Mutational study of a minibinder against the flagellar protein FliT

The target is the flagellar protein FliT from Pseudoalteromonadaceae.

Target sequence: MQARLEQIESTLSQLEKHVGELEIKESNSQLQKLLSDLKTIFSSEESISDSDKDALHTINSRIITLCNDLAELKEQKKRELSTIVKNKKKVGMYNQLK

Starting binder sequence: MSIKEKINAVEEQAILFLKTSGPSKKLKKKIEKLRKKIVKKLKKKFKKGEKEEEIIAQIAYVNALLLKLYSKDSDEEIEEIIEMLEEILEN

Modelled complex:
């Protein structure tokens, strides 16, 4: 159990770094590893200590924070794309007047 | 945070995904139905006295699937993740 939780925490640290560096599309292998490790935990009959339960609660909170960060990133990209489209319309109008 | 509150947070994360992402209307409706069913199933497992660590791990797994959904742009990729969410309901 403890070794598996340490692996999950390492994977989350890499995912958090990818989100901070805006490289989320390159994180698919880490996401697959995270899913596999979590599925093993709820499918196994391994005993779990109180500190291991606390680690699972923290892991869940870290995943939620990553989701919130990605939701915010997607909203920012939508706003950036809207601005690019508006600017292309302005440039097109300018070129027509020349 | 209690287990019940963590189960409710799954619902909040799915709602946030639907507000912030642009999957097709068909897939949004499918995710909305799945969200309700998953939350209901996790609450039922908790009431039946399943091991707390298994429930927390299942909640984390659902949140990790939602995290993977945020990383995908195509309906095809999103549909694959929806199938994994549906597998949680089949027990």
């Amino acid at each position: 159990m403890q070794a598996r939780l340490e692996q999950i925490e390492s994977t989350l640290s890499q995912l958090e770094k990818h989100v901070g560096e805006l490289e989320i599309k390159e994180s698919n292998s880490q996401l697959q590893k995270l899913l596999s490790d979590l599925k093993t935990i709820f499918s196994s009959e391994e005993s779990i200590s109180d500190s291991d339960k606390d680690a699972l609660h923290t892991i869940n909170s870290r995943i939620i924070t990553l989701c919130n960060d990605l939701a915010e990133l997607k909203e920012q990209k939508k706003r950036e794309l809207s601005t690019i489209v508006k600017n292309k319309k302005k440039v097109g109008m300018y070129n027509q007047l020349k | 945070m209690s287990i019940k509150e963590k189960i409710n947070a799954v619902e909040e994360q799915a709602i946030l995904f639907l507000k912030t992402s642009g999957p097709s209307k068909k897939l949004k409706k499918k995710i909305e139905k799945l969200r309700k069913k998953i939350v209901k199933k996790l609450k039922k497992k908790f009431k039946k006295g399943e091991k707390e660590e298994e429930i927390i791990a299942q909640i984390a797994y659902v949140n990790a699937l939602l995290l993977k959904l945020y990383s995908k742009d195509s309906d095809e990729e999103i549909e694959e993740i929806i199938e994994m969410l549906e597998e949680i309901l089949e027990n």

All structures and effects on binding described here are computed predictions, not measurements.

1. The first design carries E52→D + Y61→N, both in binder helix 3. E52 only grazes target H57, whereas Y61 lies against target L35, L38, K39 and F42. Here the pair sharply lowers predicted binding, and the starting binder remains the current lead. No reliable complex emerges. A small polar asparagine probably cannot cover the largely nonpolar patch under the tyrosine ring, although the two mutations are not tested apart.

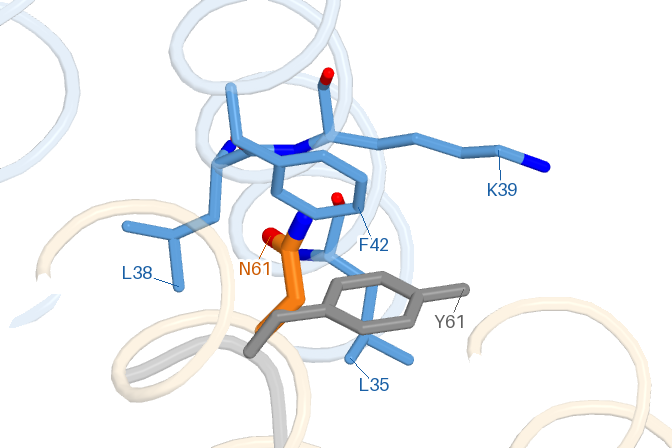
Y61→N laid onto the earlier design's pose, with the old side chain in gray, the new one in orange and target L35, L38, K39 and F42 in blue. These views use one predicted model apiece and draw its polar contacts as dashes; the description keeps to bonds found in a majority of the models.

2. E52→W + L69→V alters two helix 3 residues: E52, at the edge of target H57, and L69, which has no persistent target contact. The binder is predicted to underperform the current lead by a wide margin. It cannot be placed on the target with confidence, and the sparse original contacts do not explain why.

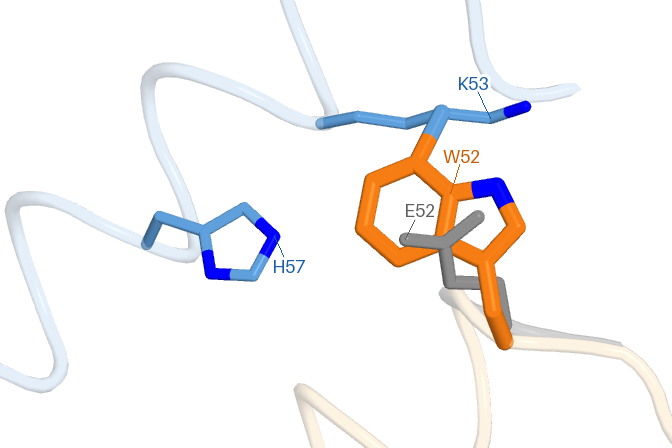
E52→W beside target K53 and H57.

3. In K6→M + A57→L, the helix 1 lysine rests on target H57 and hydrogen-bonds to it, while the helix 3 alanine meets target I41 and F42. Modelled binding under these mutations is severely impaired, and the bound arrangement is uncertain. Leucine may be too large for the alanine's space, and the methionine side chain cannot donate the lysine's hydrogen bond; either could be responsible.

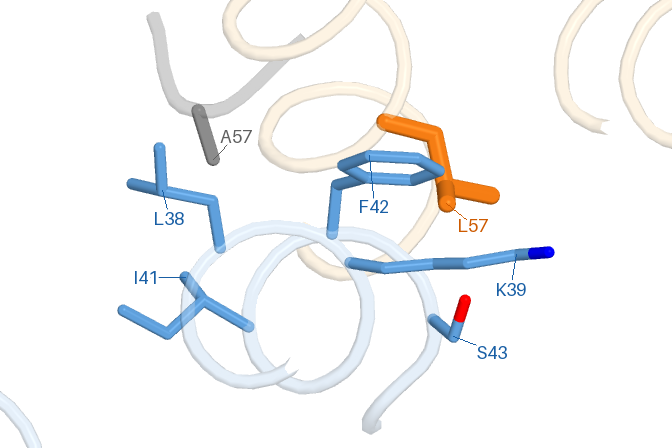
A57→L laid onto the earlier design's pose, among target L38, K39, I41, F42 and S43.

4. L65→Q + L67→Q replaces two helix 3 leucines, L65 touching target L35 and L67 touching target L31, L66 and C67. The expectation from the model is that the pair greatly weakens binding. No dependable binding geometry is found. The likely cost is that of burying polar amides against a hydrophobic surface that offers them few hydrogen-bond partners.

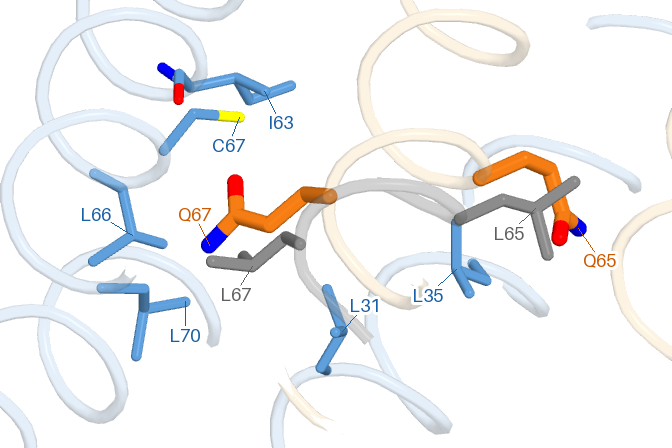
L65→Q + L67→Q with target L31, L35, I63, L66, C67 and L70.

5. Q13→M + A60→F changes a helix 1 glutamine that hydrogen-bonds to target N68 and a helix 3 alanine seated against target L38 and N60. Predicted binding after these mutations is far worse than that of the current lead, and the binder has no well-defined placement. A phenyl ring plausibly holds helix 3 away from a surface that a methyl group fits closely, though removing the glutamine's hydrogen bond may also matter.

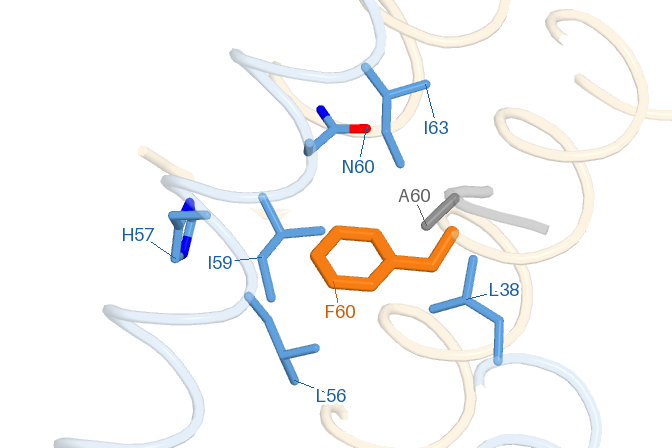
A60→F amid target L38, L56, H57, I59, N60 and I63.

6. The next design is T20→L + I56→K. T20, in helix 1, contacts target A71 and E75, and I56, in helix 3, contacts target L56 and H57. Here the mutations lower computed binding substantially. L20 keeps the threonine's partners, but K56 gives up the isoleucine's packing and shows only a backbone hydrogen bond to target N60. Binder A60 and K68 also lose their packing against target N60 and L31, respectively, while binder M1 gains a backbone hydrogen bond to target H57. A charge in a nonpolar packing position seems the likelier cause.

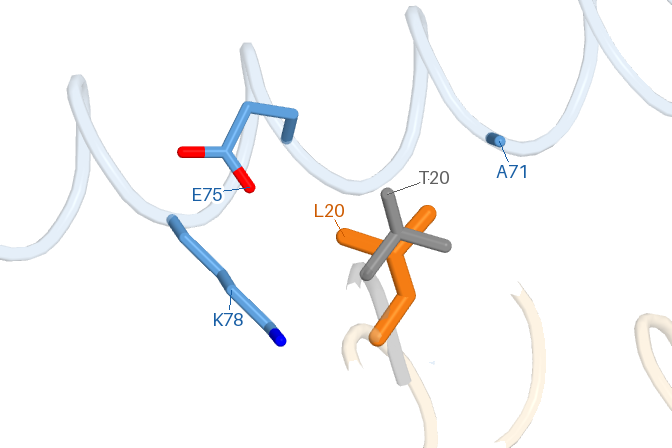
T20→L near target A71, E75 and K78.

7. I3→M + A60→E pairs a helix 1 residue that just brushes target H57 with the alanine facing target L38 and N60. In the prediction, this binder falls far short of the current lead and adopts no trustworthy bound position. Since I3 has so little contact, suspicion falls on the glutamate, which brings both bulk and charge to an apparently tight site.

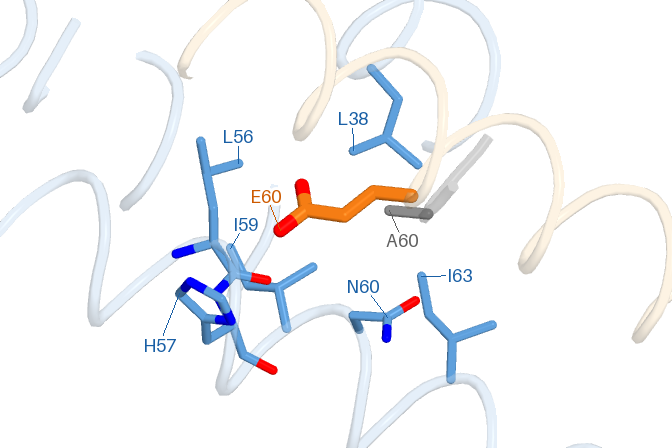
A60→E laid onto the earlier design's pose, with target L38, L56, H57, I59, N60 and I63.

8. T20→I + N63→L replaces the threonine lying on target A71 and E75, and a helix 3 asparagine that hydrogen-bonds to target N60 and touches target I63. Predicted binding under this pair is improved, and the design becomes the current lead. I20 retains both contacts and adds a backbone hydrogen bond to target K78. L63 trades the hydrogen bond for packing against target N60, I63 and I64. Binder M1 and A9 now reach target I64, and binder K6 reaches target N60, although binder A57 loses its packing with target I41 and F42, as does binder A60 with target N60. Fuller burial of target I64 is a plausible source of the gain, but neither mutation can be credited alone.

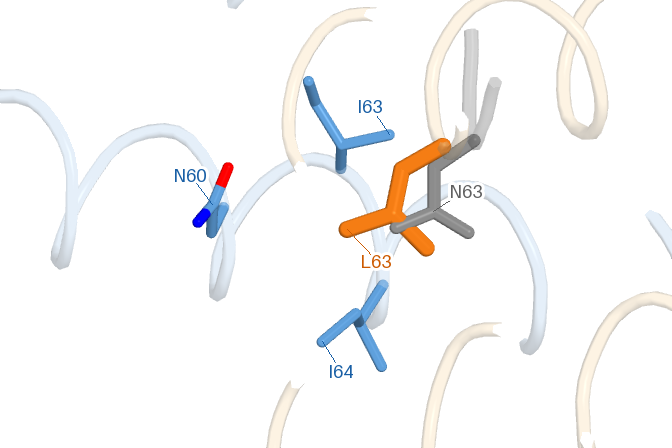
N63→L against target N60, I63 and I64.

9. I56→L + A60→Y is made on this new lead, where I56 contacts target K53, L56 and H57, A60 contacts target L38, and both form backbone hydrogen bonds to target N60. The mutations are expected to weaken binding drastically. The model settles on no credible complex. Every design so far with a large residue at binder position 60 has fared this way, which suggests a lack of room, although each carries a second mutation.

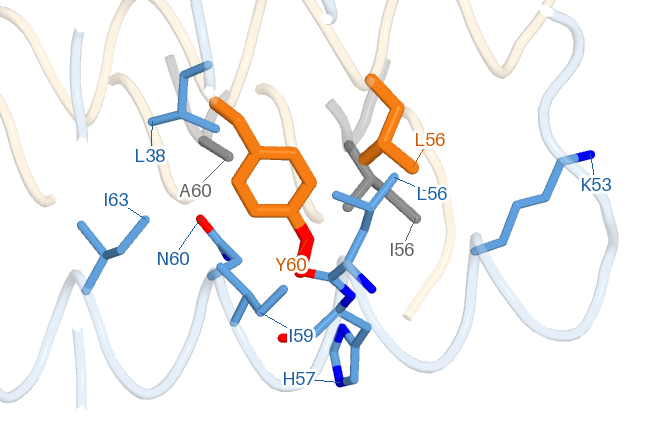
I56→L + A60→Y with target L38, K53, L56, H57, I59, N60 and I63.

10. In K6→Y + S71→T, the lysine hydrogen-bonds to the backbone and side chain of target H57 and lies along target H57 and N60. The serine, at the end of helix 3, scarcely reaches target L31. Computed binding after these mutations is better than that of the current lead, and both are carried forward. Y6 preserves the lysine's contacts and extends to target I64, while T71 packs against target I24 and L31. Both may help: tyrosine combines a hydrogen-bonding group with a broad ring, and threonine adds a methyl group beside nonpolar residues.

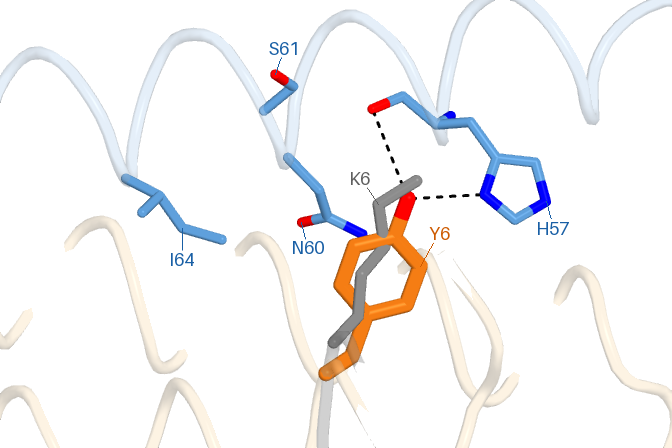
K6→Y alongside target H57, N60, S61 and I64.

11. I56→V + A64→G removes one carbon from each of two helix 3 residues. I56 packs with target K53, L56 and H57, and A64 with target L34 and L35. Here the trimming lowers predicted binding. V56 keeps only target L56 and the backbone hydrogen bond to target N60, G64 makes just glancing contacts, and binder A60 parts from target L38. The smaller residues probably leave gaps, and glycine may also loosen the helix.

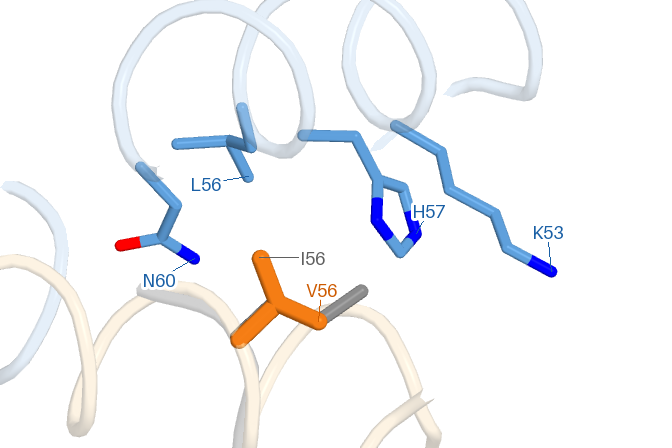
I56→V next to target K53, L56, H57 and N60.

12. S21→E + L67→N changes a loop serine that skims target K74 and the leucine now surrounded by target L31, I63, L66, C67 and L70. The binder is predicted to underperform the current lead heavily. E21 forms a salt bridge with target K78. N67 hydrogen-bonds to the backbone of target I63 and C67 and still touches target L66, C67 and L70, but no longer target L31. The new polar bonds apparently do not repay the cost of placing an amide in a hydrophobic pocket.

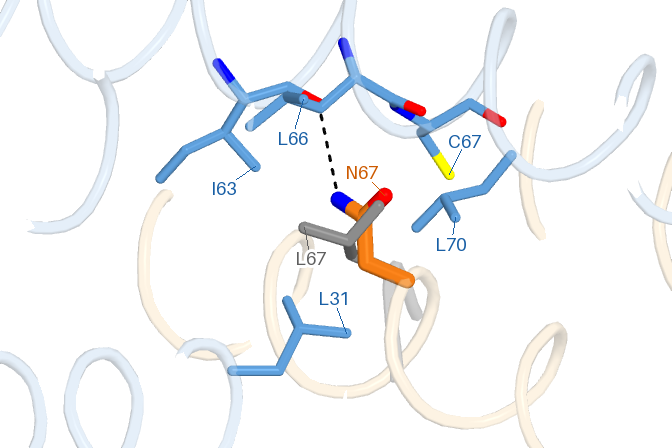
L67→N among target L31, I63, L66, C67 and L70.

13. Y61→I + L67→Q alters the same leucine together with the tyrosine that covers target L35, L38, K39 and F42. Binding under this pair is, by the model, greatly impaired, and no convincing complex is obtained. Isoleucine is nonpolar but presumably lacks the ring's reach, while glutamine again puts a polar group at binder position 67. Their shares of the loss cannot be separated.

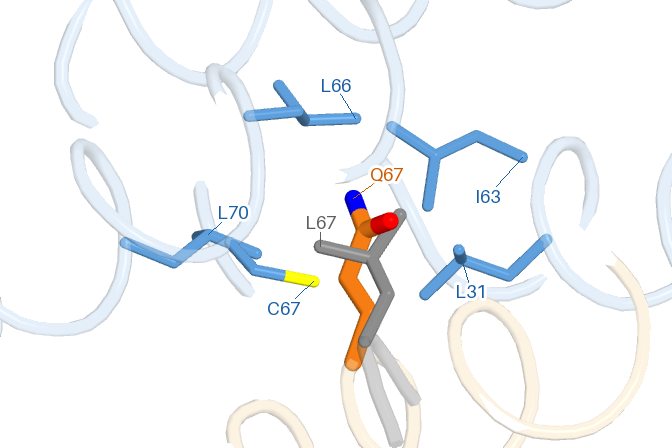
L67→Q with target L31, I63, L66, C67 and L70.

14. L67→A + Y70→G shortens that leucine and removes the side chain of Y70, one turn along helix 3, which lies over target C67, L70 and A71. The prediction is that these mutations weaken binding severely. A67 hardly reaches the pocket, and G70 retains only a backbone hydrogen bond to target K74. Binder T71 shifts from target L31 to L70, binder K68 picks up target L31, and binder Q58 leaves target F42. The result suggests that this region needs side-chain volume as well as nonpolar character.

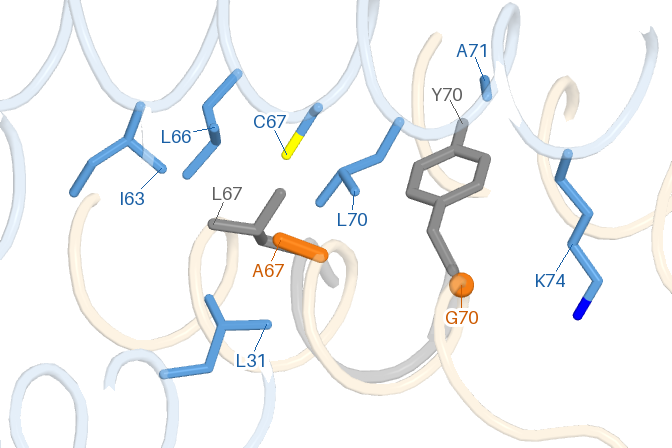
L67→A + Y70→G facing target L31, I63, L66, C67, L70, A71 and K74.

15. K72→Y + E87→N replaces two charged residues. K72, in a loop, hydrogen-bonds to target N28 and through its backbone to target K74, while E87, in helix 4, forms a salt bridge with target K39. Predicted binding after the mutations is on par with that of the current lead, which is retained. Y72 only brushes target Q32 and K74, and N87 has no lasting contact. Binder E53 gains target S49, and binder A64 loses target L35. The lost polar bonds are probably worth little, as is common where water competes for them.

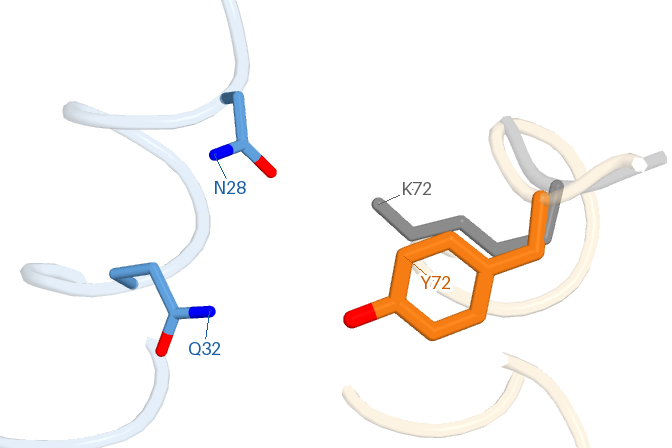
K72→Y near target N28 and Q32.

16. L16→R + E52→Y changes a helix 1 leucine resting on target A71 and the glutamate that, in the current lead, lies against target K53 in a salt bridge. Here the pair raises predicted binding, and both mutations are kept. R16 still touches target A71, and adds a hydrogen bond to target N68 and salt bridges with target E72 and E75. Y52 packs with target K53 and H57 and hydrogen-bonds to the latter. Elsewhere, binder M1, A57 and K68 gain contacts, while binder I56, L67 and T71 give some up. Arginine plausibly suits the acidic patch while its stem stands in for leucine, and tyrosine offers both packing and a hydroxyl group, but their effects are not isolated.

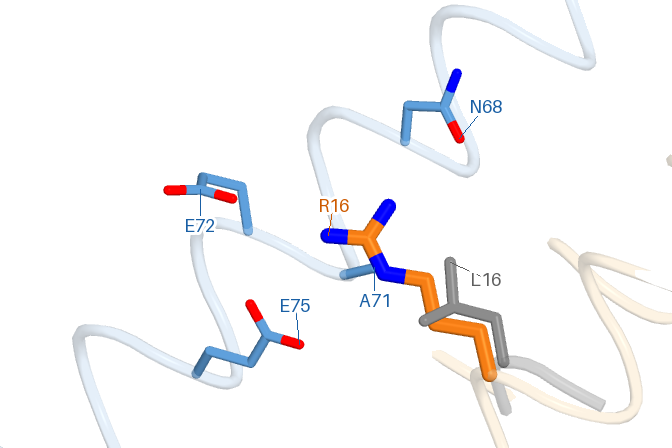
L16→R beside target N68, A71, E72 and E75.

The best design overall carries K6→Y + L16→R + T20→I + E52→Y + N63→L + S71→T. It is predicted to bind far better than the starting binder, and its interface is modelled with confidence.

Final binder sequence: MSIKEYINAVEEQAIRFLKISGPSKKLKKKIEKLRKKIVKKLKKKFKKGEKYEEIIAQIAYVLALLLKLYTKDSDEEIEEIIEMLEEILEN

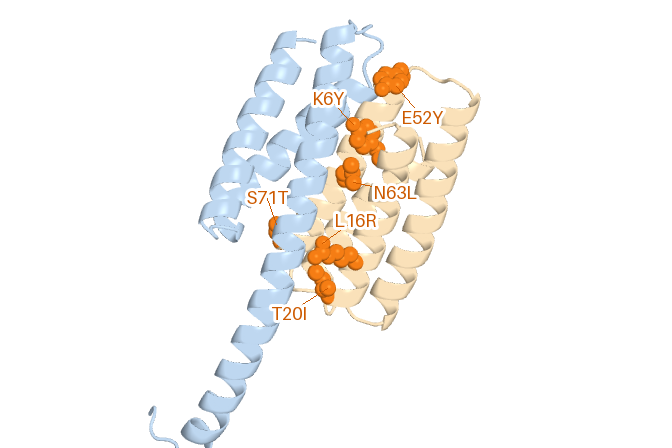
The whole final complex, with the target in pale blue, the binder in pale orange and the side chains that differ from the start as orange spheres.

Because the mutations come in pairs, the preferences of single positions are inferred. The predictions favor a closely fitted, hydrophobic face on binder helix 3. Its large residues are Y61 over target L35, L38, K39 and F42; L63 on target I63 and I64; L67 among target L31, L66, C67 and L70; and Y70 over target C67, L70 and A71. The same face appears to need isoleucine's nonpolar bulk at binder position 56 and small alanines at 57, 60 and 64.

Around this core, the predictions favor side chains that pack and form polar bonds at once: tyrosines at binder positions 6 and 52 around target H57, and arginine at 16 opposite target E72 and E75. Isoleucine at binder position 20 and threonine at 71 also accompany predicted gains, whereas the polar contacts of binder K72 and E87 seem dispensable. The changes to avoid in the binder are added bulk at 57 or 60, polar or charged replacements at 56, 65 or 67, and smaller residues at 56, 61, 64, 67 or 70. Aspartate and tryptophan at 52 also occur only in designs with much weaker predicted binding, so the apparent benefit of tyrosine there should not be assumed for other side chains.